Student: What is the target?

Tutor: A DUF1844 domain-containing protein from an Omnitrophica bacterium, or possibly one domain of it.

Student: Here is its sequence: MDHLSGAHEDKQRNVDVNFVNYITSLGLQALIFLGETPSPISGRTEKNLDQARILIDTLVMLQAKTRGNLNEQEDSLLTASIYELQIKYTEVIKADGFLGEEER

The starting minibinder has 79 residues: NPKPPLSFIDVLARAYKEIYEAVKAKGKEKGNTDLLDISATAARILLSIALPIFELAQAGDKEGVDKLLDKTVEEVRGQ

The two are predicted to dock like this:
């Protein structure tokens, strides 16, 4: 029990809250542009796949530029965010491409 | 016996949607239909629990996520 509590405290003391919030905010914006949550501007789903791609690519760029400088918790957050958003992006593109490619 | 991790991004999307709807409903009661303000408020609340959400997702603690979100939504309703 103390071991788990100590590990938790160490991770929180080492985590840069601004980094976590920034990564999370970029992930949230990507989700909005993927159509997973309501748009803050219109209150309805407004997909913008170009903007979603830009945000996901930004996370990838941040991962490359921060290599070797993130603690385990920060690295896990960024890695999981990129991986899962890339999967969602691919799923949304396939759905849109299928609908947009009815003309073949 | 370890619990499989939950998707952080799926939990995040769920959390934002629930918080957003609670903030929107509360704003409607007060005559505030400014969607940008509602969204910014929901995002700020989400960011305040982002680290706990990630930790609970990594631990596979679905009940913990549910309790955290229920508590967060109830706090929005009580404001």
């Amino acid at each position: 029990m103390d071991h788990l509590s100590g590990a938790h405290e160490d991770k929180q003391r080492n985590v840069d809250v601004n980094f976590v919030n920034y990564i999370t905010s970029l992930g949230l914006q990507a989700l909005i542009f993927l159509g997973e949550t309501p748009s803050p501007i219109s209150g309805r789903t407004e997909k913008n796949l170009d903007q979603a791609r830009i945000l996901i690519d930004t996370l990838v760029m941040l991962q490359a530029k921060t290599r070797g400088n993130l603690n385990e918790q920060e690295d896990s957050l960024l890695t999981a965010s990129i991986y899962e958003l890339q999967i969602k992006y691919t799923e949304v593109i396939k759905a849109d491409g299928f609908l947009g490619e009815e003309e073949r | 016996n370890p619990k499989p991790p939950l998707s952080f991004i799926d939990v995040l999307a769920r959390a934002y949607k629930e918080i957003y709807e609670a903030v929107k409903a509360k704003g409607k009661e007060k005559g505030n239909t400014d969607l940008l303000d509602i969204s910014a408020t929901a995002a700020r609340i989400l960011l305040s629990i982002a680290l706990p959400i990630f930790e609970l997702a990594q631990a596979g603690d679905k009940e913990g996520v549910d309790k955290l979100l229920d508590k967060t939504v109830e706090e929005v309703r009580g404001q």

Where does it sit?

Tutor: Two binder helices lie against target helices bearing Thr24, Leu28, Leu31, Leu77 and the charged Glu84 and Lys88, and reach a target loop around Pro40. All structures and outcomes here come from computation, with nothing measured in a laboratory.

Student: With that design as incumbent, what about glutamine in place of Phe54 and glutamate in place of Gln58?

Tutor: The candidate ranks worse. On the second helix, Phe54 covers target Gln73, Ser76 and Leu77. Glutamine hydrogen-bonds to Gln73's backbone but leaves Ser76, which Glu58 now bonds to. Those bonds may not repay the lost aromatic packing.

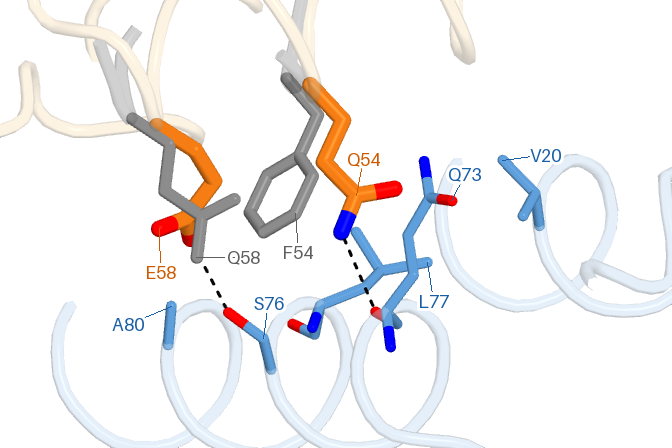
Glutamine in place of Phe54 and glutamate in place of Gln58 near target Gln73, Ser76 and Leu77, with old side chains gray, new ones orange and target residues blue. Throughout, dashed lines are the polar contacts of just the one model drawn; some don't hold up in repeat predictions, and the text doesn't count them.

Student: Asparagine in place of Ser39, with isoleucine in place of Leu51?

Tutor: Predicted binding is worse. Residue 39 still touches target Pro40, while residue 51 moves from target Gln73 to Arg13, Val15 and Val20. Isoleucine's branch near the backbone may suit this helix less well.

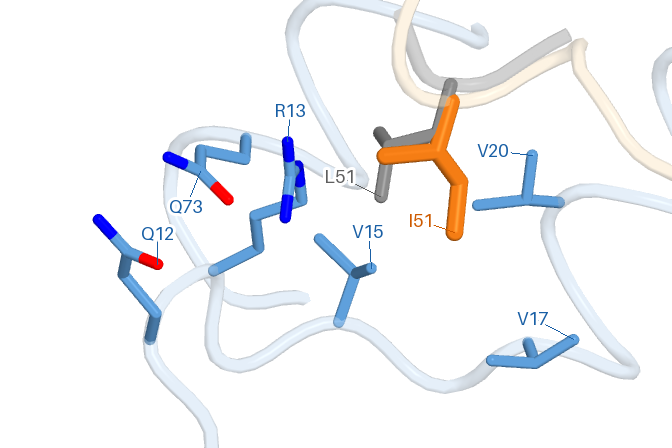
Isoleucine in place of Leu51, near target Arg13, Val15, Val20 and Gln73.

Student: Arginine in place of both Lys30 and Glu55?

Tutor: This ranks better and becomes the incumbent. Residue 30, on the first helix, has no lasting target contact either way, and Arg55 hydrogen-bonds to target Gln73 as glutamate does, so the contacts leave the gain unexplained. In this model, Leu51 rests on target Val15 and Val20.

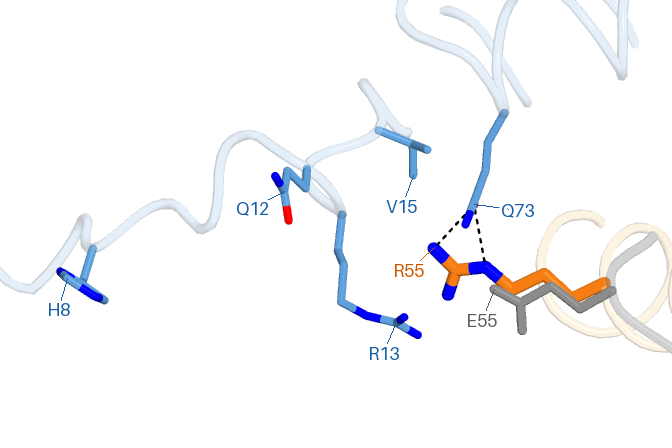
Arginine in place of Glu55, near target Arg13, Val15 and Gln73.

Student: Glutamate in place of Leu12, plus asparagine in place of Arg55?

Tutor: It ranks far worse. Leu12, on the first helix, lies against target Thr24 and Leu31. Glutamate keeps both and adds Leu28, but a charge among leucines is probably costly. The shorter Asn55 loses target Gln73, and binder Phe8 and Ile9 lose their backbone bonds to target Glu84.

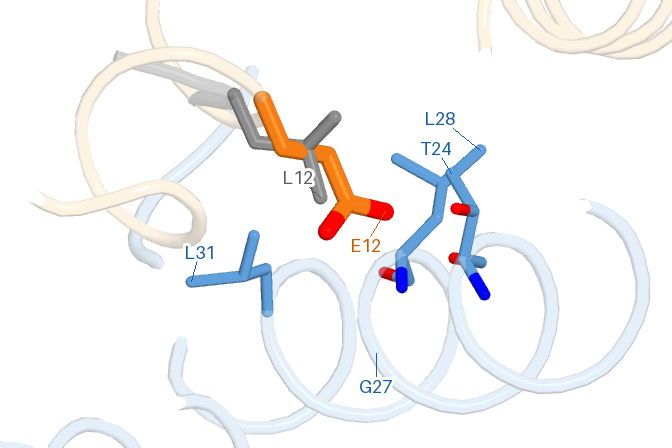
Glutamate in place of Leu12, near target Thr24, Leu28 and Leu31.

Student: How about alanine in place of Ser39 and glutamate in place of Arg55?

Tutor: That candidate is predicted to bind worse, although the contacts with target Pro40 and Gln73 persist. Undoing the earlier substitution at 55 hints that arginine is preferred there, but alanine's share is unknown.

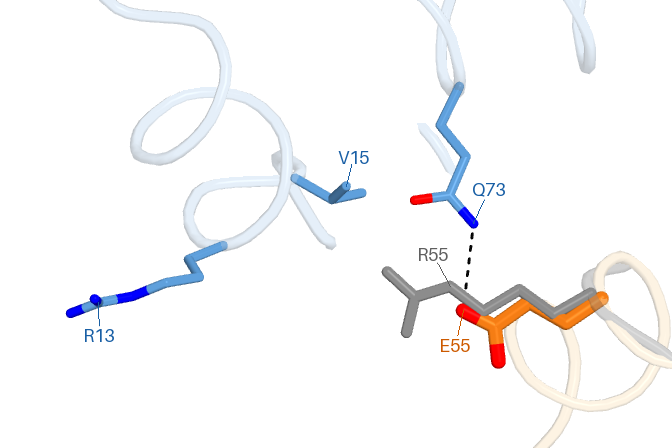
Glutamate in place of Arg55, near target Arg13, Val15 and Gln73.

Student: Valine in place of Ala13, with phenylalanine in place of Leu47?

Tutor: The pair ranks far worse. Residue 13 still meets target Leu31, and residue 47 target Asn21, Thr24 and Ser25. However, binder Leu46 loses target Leu28 and binder Leu51 loses target Val20, even as binder Tyr16 and Tyr20 gain target Pro40. Extra bulk may be displacing the helices.

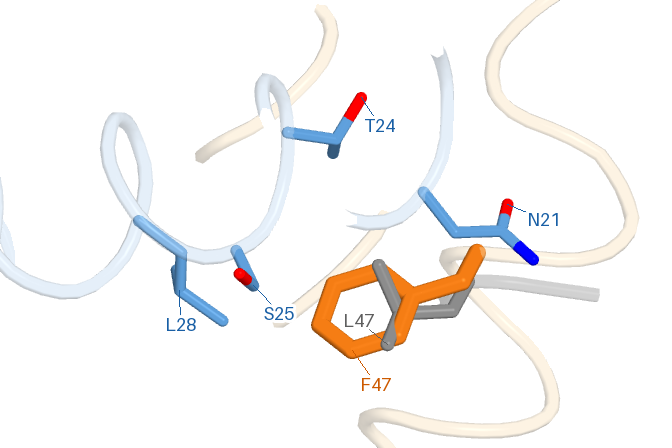
Phenylalanine in place of Leu47, near target Asn21, Thr24 and Ser25.

Student: Glutamine in place of Leu47 and valine in place of Leu51?

Tutor: Predicted binding is much worse. Gln47 bonds to the backbone of target Asn21 but gives up Thr24 and Ser25. Val51 swaps target Val15 for Val17, and binder Leu46 again leaves target Leu28. Leucine seems useful even against polar residues, which also offer carbon surface.

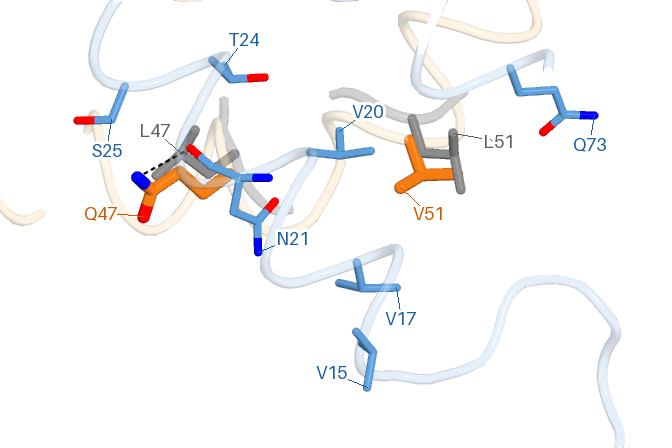
Glutamine in place of Leu47 and valine in place of Leu51, near target Val20, Asn21, Thr24 and Ser25.

Student: Leucine in place of Ala13, and phenylalanine in place of Leu51?

Tutor: It ranks far worse. Leu13 extends beyond target Leu31 to Glu36 and Thr37. Phe51 adds target Gln73, while binder Arg55 loses its bond to that residue, perhaps crowded out by the ring.

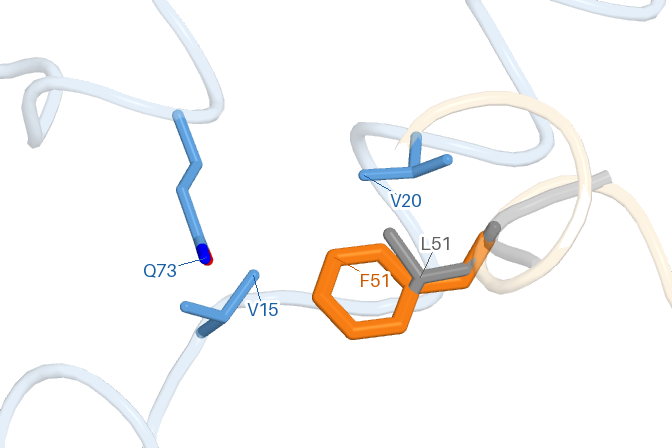
Phenylalanine in place of Leu51, near target Val15, Val20 and Gln73.

Student: Isoleucine in place of Tyr16, with valine in place of Leu51?

Tutor: This one ranks far worse, and its placement is too uncertain to read contacts from. In the incumbent, Tyr16 spans target Leu28 and Thr37 while Leu51 covers the valines, so shrinking both may weaken two separate supports.

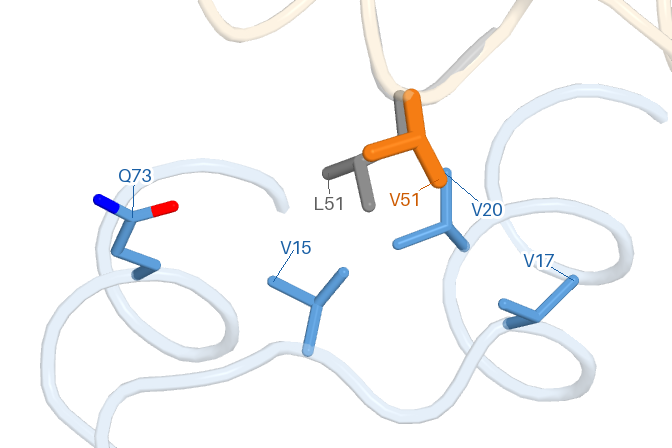
Valine in place of Leu51, near target Val15, Val17 and Val20.

Student: Lysine in place of Ser7 and glutamate in place of Asp10?

Tutor: The candidate is predicted to bind far worse. Ser7, just before the first helix, hydrogen-bonds to target Glu84; lysine merely rests there, despite its complementary charge. Asp10's salt bridge to target Lys88 fades to a glancing contact, and binder Ile9 loses Lys88 too. Geometry apparently matters as well as charge.

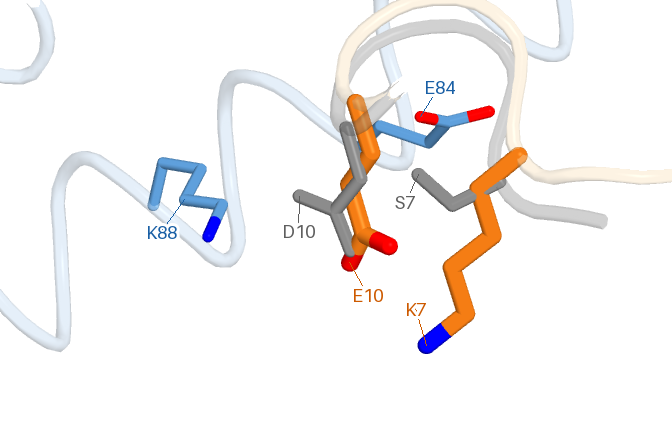
Lysine in place of Ser7 and glutamate in place of Asp10, near target Glu84 and Lys88.

Student: Valine in place of Ser7, with methionine in place of Leu51?

Tutor: It ranks worse. Valine has no hydroxyl to offer target Glu84, and Met51 trades target Val15 for Gln73. The first helix also sheds contacts with target Leu31, Thr37 and Ser81, and binder Asp10 nears the like-charged target Glu36.

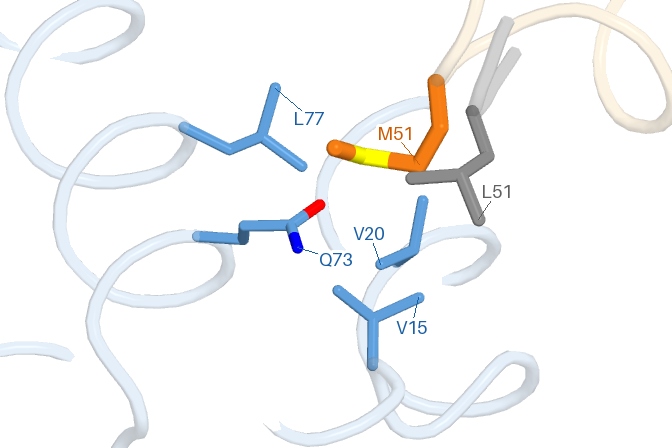
Methionine in place of Leu51, near target Val15, Val20 and Gln73.

Student: Glutamate in place of Leu12, and isoleucine in place of Ser39?

Tutor: Predicted binding is far worse, with no reliable placement of the binder. The incumbent's contacts here are with target Thr24, Leu31 and Pro40. Both candidates carrying Glu12 fare badly, which makes buried charge the likelier cause.

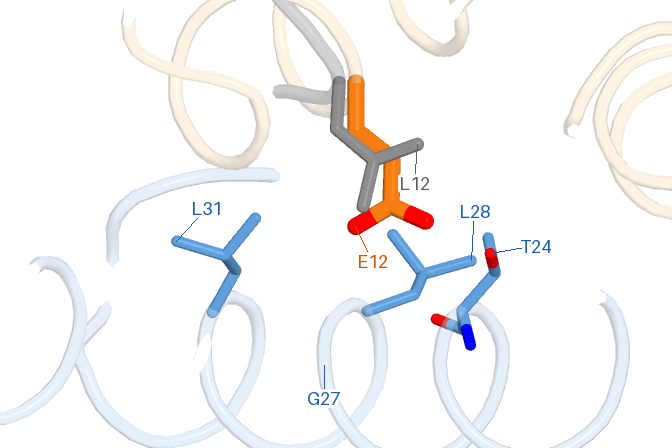
Glutamate in place of Leu12, near target Thr24, Leu28 and Leu31.

Student: Methionine in place of Ile9, with alanine in place of Ser39?

Tutor: The pair ranks better and becomes the incumbent. Met9 keeps isoleucine's contacts with target Leu31, Ser81, Glu84, Leu85 and Lys88, and also reaches Gly27. Its flexible chain may fill the space glycine leaves. Ala39 stays on target Pro40, joined by binder Tyr16, which leaves target Thr37, and binder Tyr20, which bonds to the proline's backbone. Binder Ala13 loses target Leu31. Neither substitution is tested alone, so they share the credit.

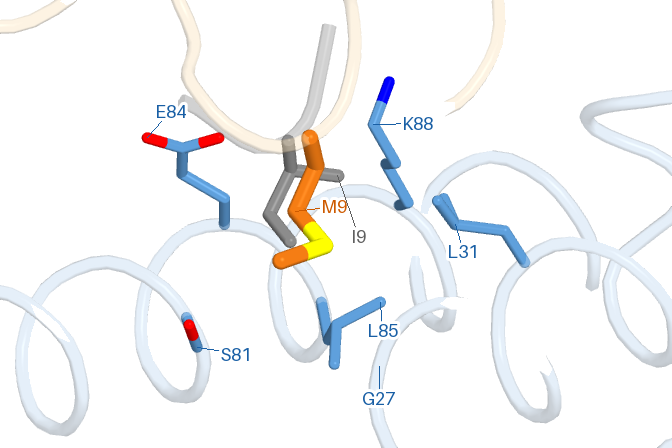
Methionine in place of Ile9, near target Gly27, Leu31, Glu84 and Leu85.

Student: Phenylalanine in place of both Leu35 and Ala39?

Tutor: That ranks worse. Leu35, on the second helix, sits against target Ile41, which Phe35 only grazes. Phe39 keeps target Pro40, but binder Tyr16 loses it and binder Leu36 loses Ile41. The rings may hold the loop away.

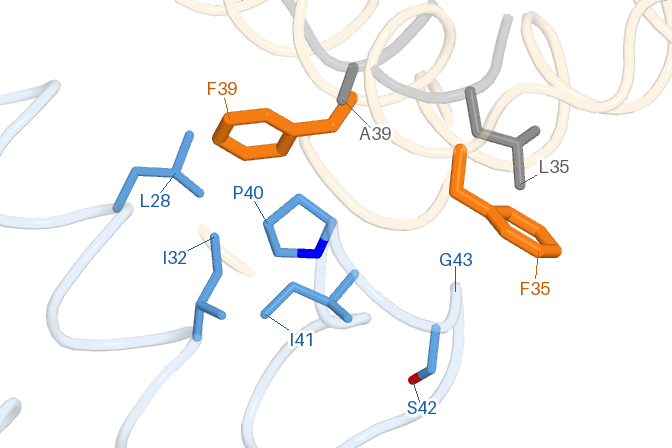
Phenylalanine in place of Leu35 and Ala39, near target Pro40 and Ile41.

Student: Valine in place of Phe8, and isoleucine in place of Leu51?

Tutor: It is predicted to bind much worse. Val8 retains the backbone bond to target Glu84 but falls short of Leu77. Ile51 keeps target Val15 and Val20 and adds Val17, while binder Leu35 loses target Ile41. The missing ring is a plausible cause, though isoleucine may contribute.

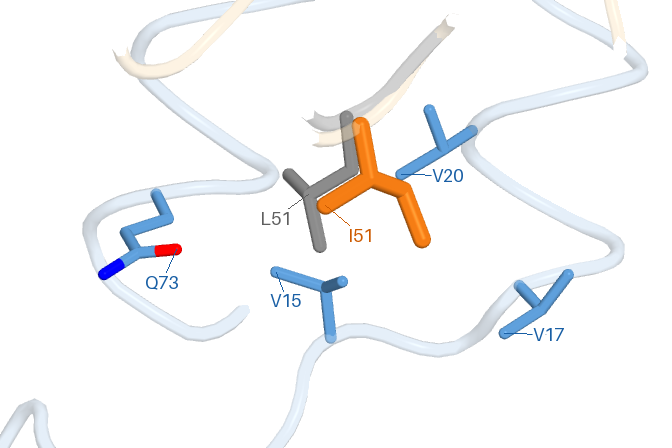
Isoleucine in place of Leu51, near target Val15, Val17 and Val20.

Student: Valine in place of Ser7, with glutamine in place of Leu51?

Tutor: This ranks far worse. The bond from residue 7 to target Glu84 goes again, and Gln51 keeps target Val15 but loses Val20. The setback exceeds that with Val7 and Met51, suggesting that position 51 prefers a nonpolar side chain.

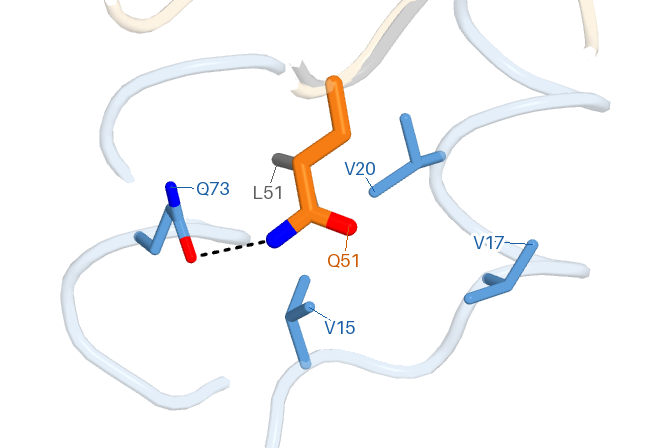
Glutamine in place of Leu51, near target Val15, Val17 and Val20.

Student: Which design is best overall?

Tutor: The incumbent with Met9, Arg30, Ala39 and Arg55. It ranks far better than the start, and its interface is confidently predicted: NPKPPLSFMDVLARAYKEIYEAVKAKGKERGNTDLLDIAATAARILLSIALPIFRLAQAGDKEGVDKLLDKTVEEVRGQ

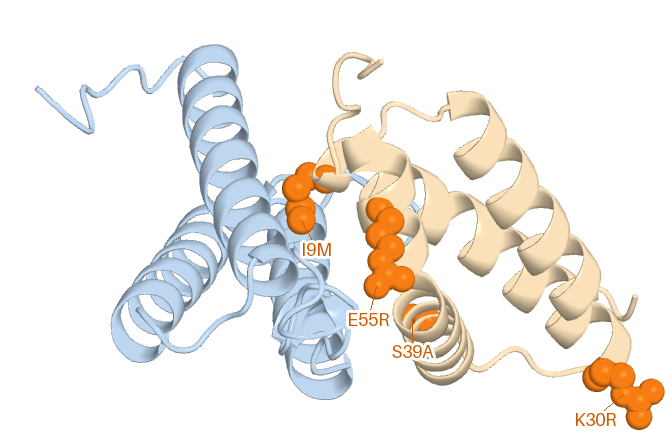
The final complex, with the target pale blue, the binder pale orange and side chains that differ from the start as orange spheres.

Student: So what does this target want from a binder?

Tutor: Since substitutions come in pairs, each preference is an inference. The predictions favor a nonpolar centre: binder Met9 reaching target Gly27 and Leu31, Leu12 and Leu47 around target Thr24, Phe8 and Phe54 on target Leu77, and Leu51 on target Val15 and Val20. At the target's Pro40 and Ile41, they favor binder Tyr16, Tyr20, Leu35 and a small residue at 39.

Around the edge, they favor well-placed polar groups: binder Ser7 and the backbone of residues 8 and 9 for target Glu84, Asp10 for target Lys88, and Arg55 for target Gln73. They argue against charge at binder position 12, extra bulk at 13, 35, 39 or 47, and trading the aromatic rings or leucines for smaller or more polar side chains, even when a new hydrogen bond results.